Minibinder variants against Death-on-curing protein

The target was the Death-on-curing protein from Eubacteriales. Its binding site was a mostly helical surface where hydrophobic side chains lay among charged and polar ones.

Target sequence: MIVLSTQKVMQLHRFLMQETGGLDGLRDEGLFDSAVQGPFATFGGQELYPSIEEKAAKLGVTLTKNHAFLDGNKRIGAYALLIFLDVNGVAMEYSDADLISLGLGMADGTLDYEDVMGWIHKHKTGELSQPDPT

Starting minibinder, 83 residues: SFLDEVEKRFNKQFKEEVPDDDDPDQEDDKEFFRSMFLVVIYGGFFSEEALKKNDDLVQKLINDYIAEYKEFDAKKKALRAAQ

This is the structural model for those sequences.
């Protein structure tokens, strides 16, 4: 599994600010670190977000909600979610409007973690594994 | 499609300019930068029509993303060598 380190998420944010405008940099480093590490949280030695899709949803929601950057918090959440899915082999299909709505919904709280999980499953393009012979 | 050809062009140039090395992280890092390029190209930052009309912009984007990888990789390797 490919993991987005804090350095990789910072690089993504830098690109987003270069392409769309806005202030580069963190407002809160602790909230940023929490958002990046949150998908890998465990309890009793078990992962709270075991699947790639669960990790992506947690990452996107927490990056957006923690508001750790000066600018671009909704964009960083949406794009980090999509890149994490892509580098881990989950193919997606969505319009620009779908992406904008995802970022806005996470930012204004109208989409929670479960809603974002639904969004991911709705836009997957047949990446489902073959059924196991059981 | 036009965007599929841009992707192939990026992948070819990226492979030529960043040959495989013995760094265990290299493939993951290259995949991350490839994914950033693709999400920007397909994610609507640039219209397909604008990219079709301006090959210099397409080439500049490819060059910029590969250059950013090289800077990231050089910084990582310098920090590792200092340890």
């Amino acid at each position: 599994m490919i993991v987005l380190s804090t350095q990789k998420v910072m690089q993504l944010h830098r690109f987003l600010m270069q392409e769309t405008g806005g202030l580069d940099g963190l407002r809160d480093e602790g909230l940023f670190d929490s958002a990046v590490q949150g998908p890998f949280a465990t309890f009793g030695g078990q992962e709270l977000y075991p699947s790639i899709e669960e990790k992506a949803a947690k990452l996107g929601v927490t990056l957006t909600k923690n508001h750790a950057f000066l600018d671009g918090n909704k964009r960083i959440g949406a794009y980090a979610l999509l890149i994490f899915l892509d580098v881990n082999g989950v193919a997606m299909e969505y319009s620009d409007a779908d992406l904008i709505s995802l970022g806005l919904g996470m930012a204004d709280g109208t989409l929670d973690y479960e809603d974002v999980m639904g969004w991911i499953h709705k836009h997957k393009t047949g990446e489902l594994s073959q059924p196991d012979p059981t | 499609s036009f965007l599929d050809e841009v992707e192939k062009r990026f992948n070819k140039q990226f492979k030529e300019e960043v040959p495989d090395d013995d760094d265990p992280d290299q493939e993951d890092d290259k995949e991350f930068f490839r994914s950033m390029f693709l999400v920007v190209i397909y994610g609507g930052f640039f219209s397909e029509e604008a990219l079709k009309k301006n090959d210099d912009l397409v080439q500049k984007l490819i060059n910029d993303y590969i250059a950013e990888y090289k800077e990231f990789d050089a910084k990582k390797k310098a920090l590792r060598a200092a340890q």

All structures and binding effects here were model predictions, and experiments might show something different.

Binder helix 2 lay across the target's Ile2, Leu4, Leu12, Phe15, Tyr79 and Ile83, while helix 4 met Gln7, Gln11, Arg14 and Phe15. Each variant was made from the working design, the best one up to that point. Replacements were always in the binder, and the residues they touched were the target's.

One variant combined phenylalanine 32 to asparagine, phenylalanine 45 to leucine, leucine 61 to isoleucine and glutamate 68 to tryptophan. Phe32 in helix 2 had rested on Leu4, Lys8 and Ile83, and the loop residue Phe45 on Leu16, Glu19, Thr20 and Tyr79. In helix 4, Leu61 had grazed Glu19, and Glu68 had engaged Gln11, Arg14 and Phe15. Predicted affinity went down, and the starting design stayed. No reliable pose emerged. Losing the ring of Phe32 from a hydrophobic patch may have hurt, but no replacement was tested alone.

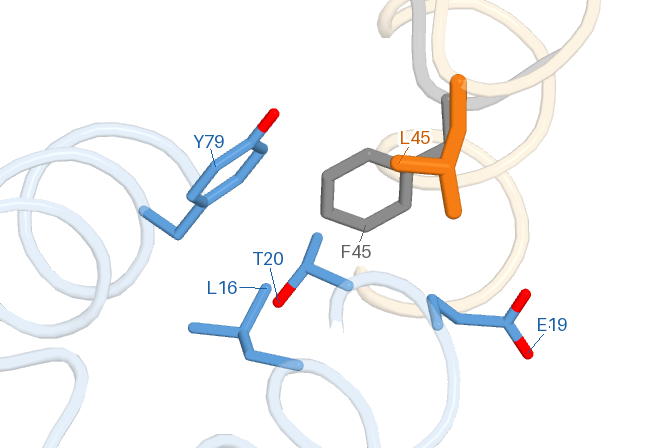
Phenylalanine 45 (gray) to leucine (orange), overlaid on the earlier design's pose, with target Leu16, Glu19, Thr20 and Tyr79 (blue). Each close-up shows one of several predicted models, with close polar atoms joined by dashes; the text goes by what most predictions agree on, which may be fewer bonds.

Lysine 75 to glutamate reversed a helix 4 charge that had no lasting target contact. Computed affinity improved greatly, and this became the working design. Glu75 only brushed Gln7. Binder Val40 gained contact with Leu16, while Glu68 lost its hydrogen bond to Gln11 and Glu71 its salt bridge to Arg14. These contacts did not explain the gain, though an acid may have better suited the nearby target Lys8 and Arg14.

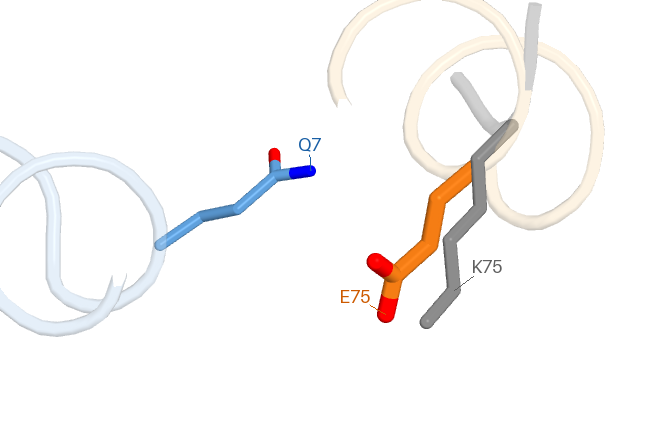
Lysine 75 to glutamate, with target Gln7.

Valine 39 to asparagine altered a helix 2 residue that sat against Tyr79, Leu82 and Ile83. The variant was modelled as a roughly equivalent binder and was not kept. Asn39 still touched Ile83 and hydrogen-bonded to Asp86, so a polar bond perhaps offset the lost packing.

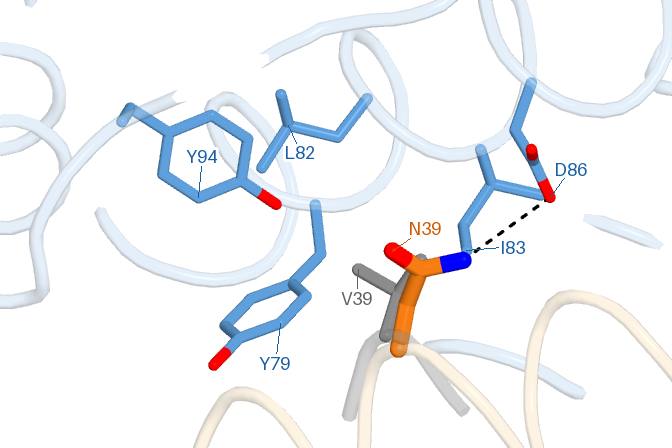
Valine 39 to asparagine, with target Tyr79, Leu82, Ile83 and Asp86.

Aspartate 29 to tryptophan changed the helix 2 residue that formed a salt bridge with Lys8. Predicted affinity fell sharply, and Asp29 stayed. The variant could not be placed reliably, but the large indole may have been hard to fit beside the target's lysine.

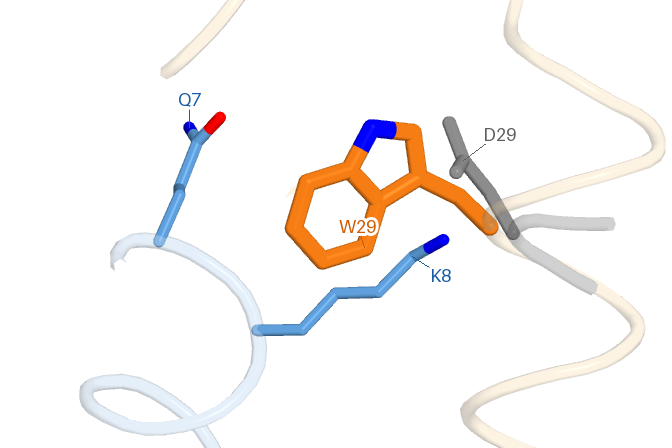
Aspartate 29 to tryptophan, with target Gln7 and Lys8.

Aspartate 28 to leucine altered the neighbouring residue, which lay against Ile2. Computed affinity was greatly reduced, and the replacement was dropped. Although leucine might seem a natural partner for isoleucine, there was no dependable pose, and the loss went unexplained.

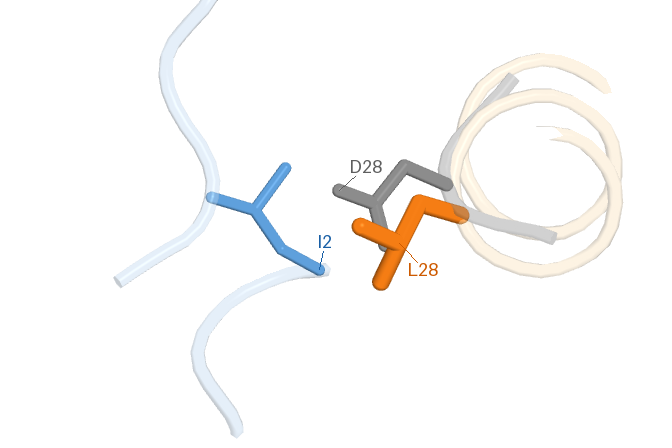
Aspartate 28 to leucine, with target Ile2.

Another variant combined glutamate 31 to lysine, leucine 38 to arginine, phenylalanine 45 to leucine and glutamate 68 to serine. In helix 2, Glu31 had touched Ile2 and Val87, while Leu38 had no steady partner. Phe45 had covered Leu16, Glu19, Thr20 and Tyr79, and Glu68 had paired with Arg14 and leaned on Phe15. The variant was a stronger predicted binder, and all four replacements were carried forward. Arg38 formed a salt bridge with Asp86, Ser68 hydrogen-bonded to Gln11, Lys31 still met Ile2, and Leu45 only skimmed its patch. Binder Ser35 gained contacts with Asp86 and Val87, while Phe33 and Met36 came off Phe15. The new polar bonds plausibly outweighed the lost packing, though no single replacement could be credited.

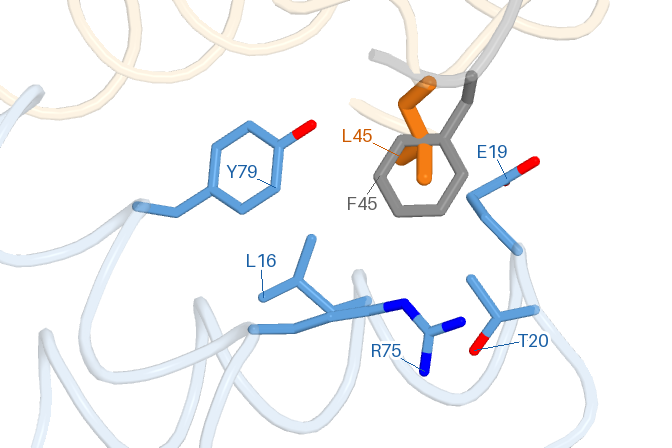
Phenylalanine 45 to leucine, with target Leu16, Glu19, Thr20, Arg75 and Tyr79.

Serine 35 to tyrosine changed a helix 2 residue that hydrogen-bonded to Asp86 and the backbone of Val87. Predicted affinity went down, so Ser35 stayed. Tyr35 still touched both residues but bonded instead to the backbone of Gln130 and Asp132 near the target's end. The short serine probably held its hydroxyl in a more useful place.

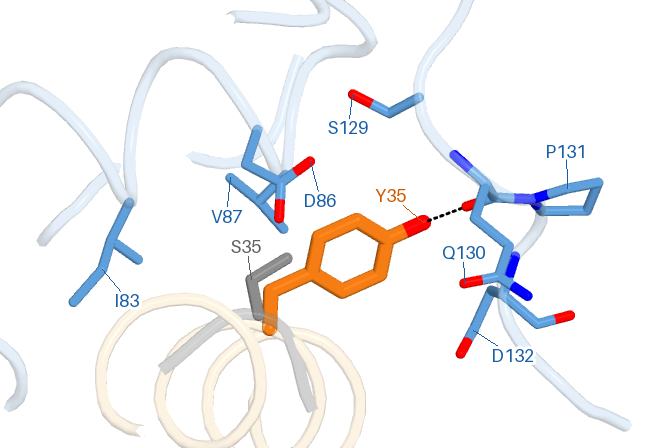
Serine 35 to tyrosine, with target Asp86, Val87, Gln130 and Asp132.

Tyrosine 65 to methionine altered a helix 4 residue resting on Phe15. Computed affinity improved, and the replacement joined the working design. Met65 kept that contact, while binder Val40 reached Phe15, Leu45 settled on Leu16, and Lys60 formed a salt bridge with Glu19. The flexible side chain may have let these residues sit closer to the target.

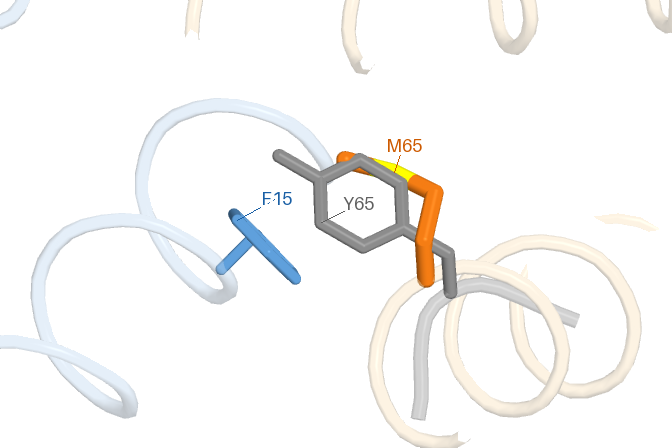
Tyrosine 65 to methionine, with target Phe15.

Phenylalanine 33 to tyrosine added a hydroxyl to a helix 2 ring lying against Gln11. Set against the working design, the variant was an equivalent predicted binder and was not kept. Tyr33 only grazed Gln11. Binder Leu45 gained a backbone hydrogen bond to Tyr79 and Ser68 lost one to Gln11, changes that may have cancelled.

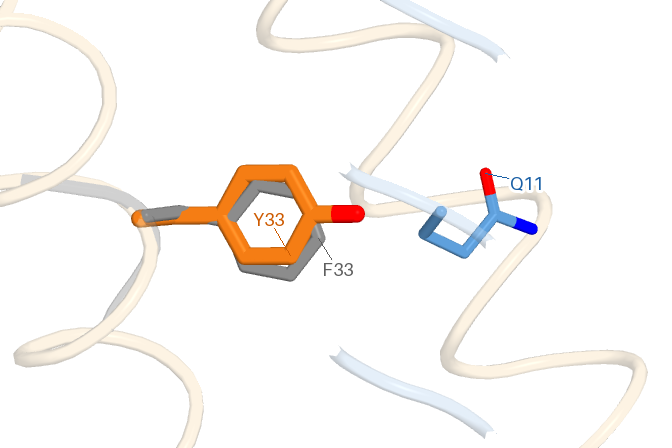
Phenylalanine 33 to tyrosine, with target Gln11.

Tyrosine 42 to arginine changed a helix 2 residue in light contact with Tyr94 and Asp96. Predicted affinity stayed about the same, and Tyr42 remained. Arg42 touched the same pair just as lightly and made no salt bridge, which suggested a peripheral position.

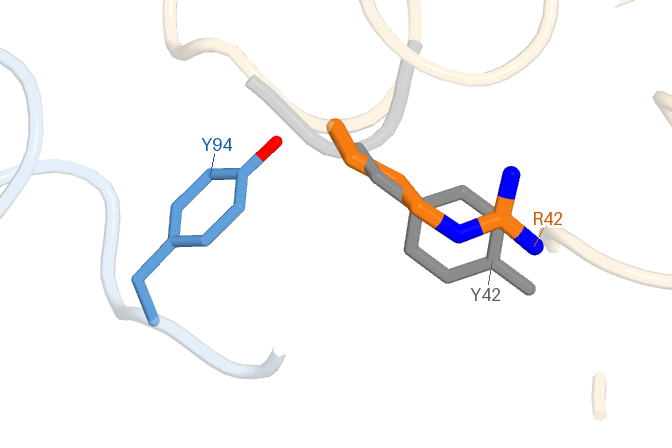
Tyrosine 42 to arginine, with target Tyr94.

Aspartate 29 to tyrosine again replaced the binder's salt-bridge partner for Lys8. Computed affinity was essentially unchanged, and the working design stood. Tyr29 lay against Lys8, and binder Asp28 took over the salt bridge. That compensation, or the smaller ring, might explain the contrast with tryptophan, although the working design had also changed in between.

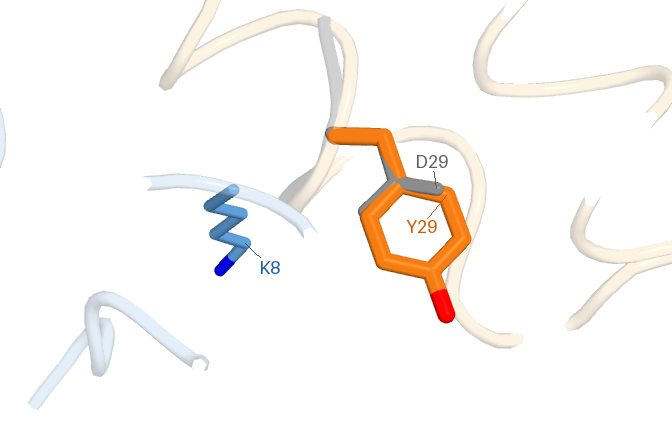
Aspartate 29 to tyrosine, with target Lys8.

Asparagine 11 to glutamate came with valine 40 to isoleucine, tyrosine 42 to arginine and alanine 82 to lysine. Binder Asn11 in helix 1 and Ala82 in helix 4 had no stable contacts. Val40 in helix 2 had touched Phe15 and Tyr79, and Tyr42 had brushed Tyr94 and Asp96. The variant was modelled as a comparable binder and was set aside. Ile40 also reached Leu16, while the other new residues gained no partners. Binder Leu45 lost Leu16 and Glu19, so packing seemed mainly to have been redistributed.

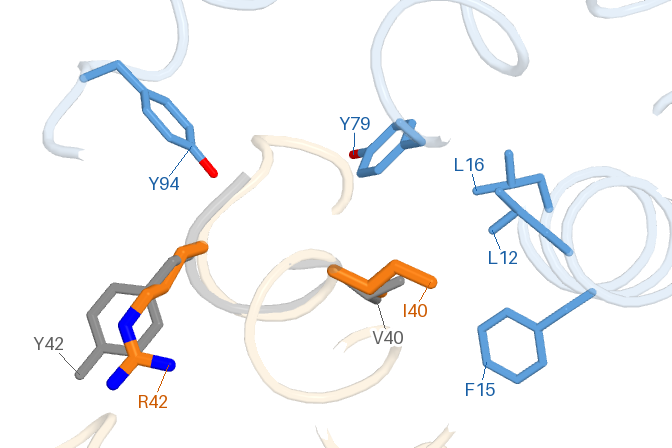
Valine 40 to isoleucine and tyrosine 42 to arginine, with target Phe15, Leu16, Tyr79 and Tyr94.

Aspartate 28 to alanine came with lysine 31 to threonine, valine 40 to isoleucine and glutamate 71 to glutamine. Asp28 and Lys31 had touched Ile2, Val40 had met Phe15 and Tyr79, and Glu71 in helix 4 had hydrogen-bonded to Gln11. Predicted affinity held about level, and none was kept. Ala28 made only faint contacts, Thr31 added Val87, Ile40 added Leu16, and Gln71 preserved the hydrogen bond. In this combination, an acid at position 28 appeared dispensable.

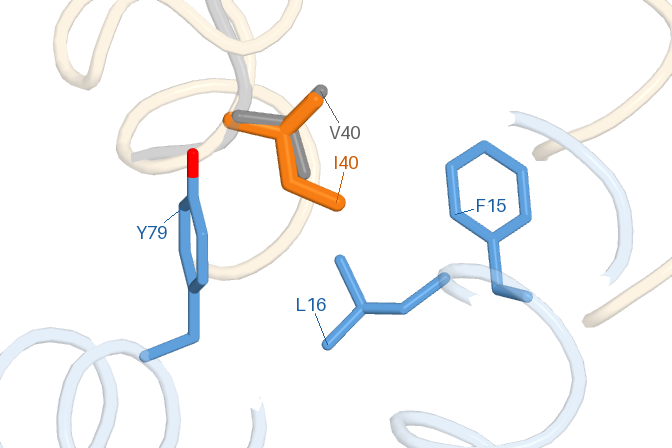
Valine 40 to isoleucine, with target Phe15, Leu16 and Tyr79.

Another variant combined serine 35 to glutamate, methionine 36 to tryptophan, glutamate 71 to glutamine and phenylalanine 72 to aspartate. In helix 2, Ser35 had bonded to Asp86 and Val87, and Met36 had rested on Leu12 and Ile83. In helix 4, Glu71 had bonded to Gln11, and Phe72 had covered Gln7, Lys8 and Gln11. Computed affinity was greatly reduced, and the variant was dropped. Glu35 put a negative charge beside Asp86, and binder Arg38 lost its salt bridge there. Trp36 added Phe15, Gln71 lost the hydrogen bond, and Asp72 paired with Lys8 but left Gln7. Charge repulsion and the missing ring were plausible causes, but the effects could not be separated.

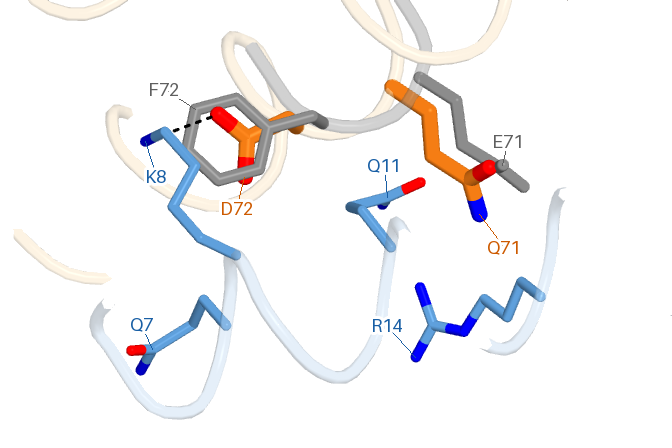
Phenylalanine 72 to aspartate and glutamate 71 to glutamine, with target Gln7, Lys8, Gln11 and Arg14.

Glutamine 13 to glutamate altered a helix 1 residue with no persistent target contact. The variant was an equivalent predicted binder and was not adopted. Glu13 found no partner either, probably because it lay too far from the site.

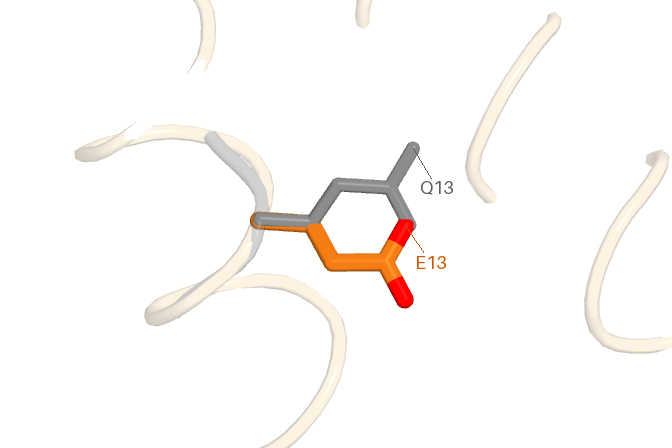
Glutamine 13 to glutamate, with no target residue near enough to draw.

Aspartate 28 to glutamate lengthened the acid lying against Ile2. Predicted affinity stayed about the same, and Asp28 remained. Glu28 kept that contact and added a salt bridge with Lys8, perhaps of little value because binder Asp29 already supplied one.

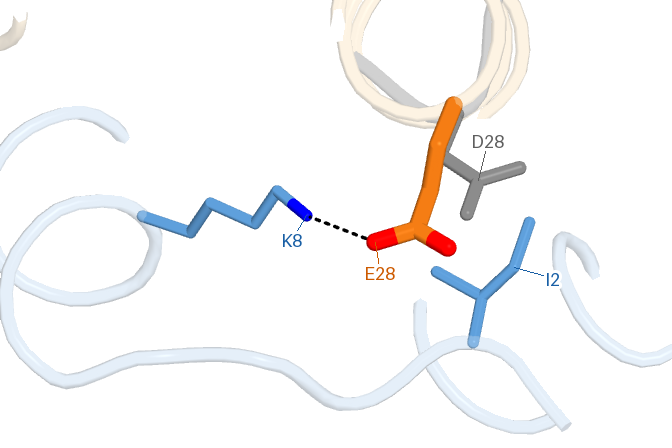
Aspartate 28 to glutamate, with target Ile2 and Lys8.

The best design overall carried glutamate 31 to lysine, leucine 38 to arginine, phenylalanine 45 to leucine, tyrosine 65 to methionine, glutamate 68 to serine and lysine 75 to glutamate. It was predicted to bind far better than the start, with a confidently modelled interface.

Final sequence: SFLDEVEKRFNKQFKEEVPDDDDPDQEDDKKFFRSMFRVVIYGGLFSEEALKKNDDLVQKLINDMIASYKEFDAEKKALRAAQ

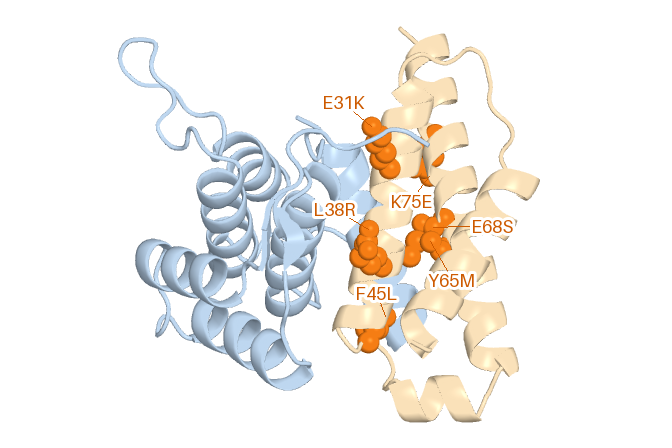
The final complex, with the target pale blue, the binder pale orange and side chains that differ from the start as orange spheres.

The predictions favored a hydrophobic face on helix 2, with binder Phe32, Met36, Val39 and Val40 covering target Leu4, Leu12, Phe15, Tyr79 and Ile83. Beside it, binder Leu45 lay over Leu16, and methionine at position 65 suited Phe15 better than tyrosine. At the rim, the favored design offered target Asp86 a small hydroxyl at position 35 and a positive charge at 38, and met Gln11 with Ser68, Glu71 and the ring of Phe72. It also matched charges, pairing binder Asp29 with Lys8, Lys60 with Glu19 and, in the final model, Glu75 with Arg14. The acid at 75 gave the largest predicted gain.

The predictions disfavored leucine at binder position 28, tryptophan at 29 and tyrosine at 35. Less certainly, since these came only in combinations, they argued against an acid at 35 and polar residues in place of Phe32 or Phe72.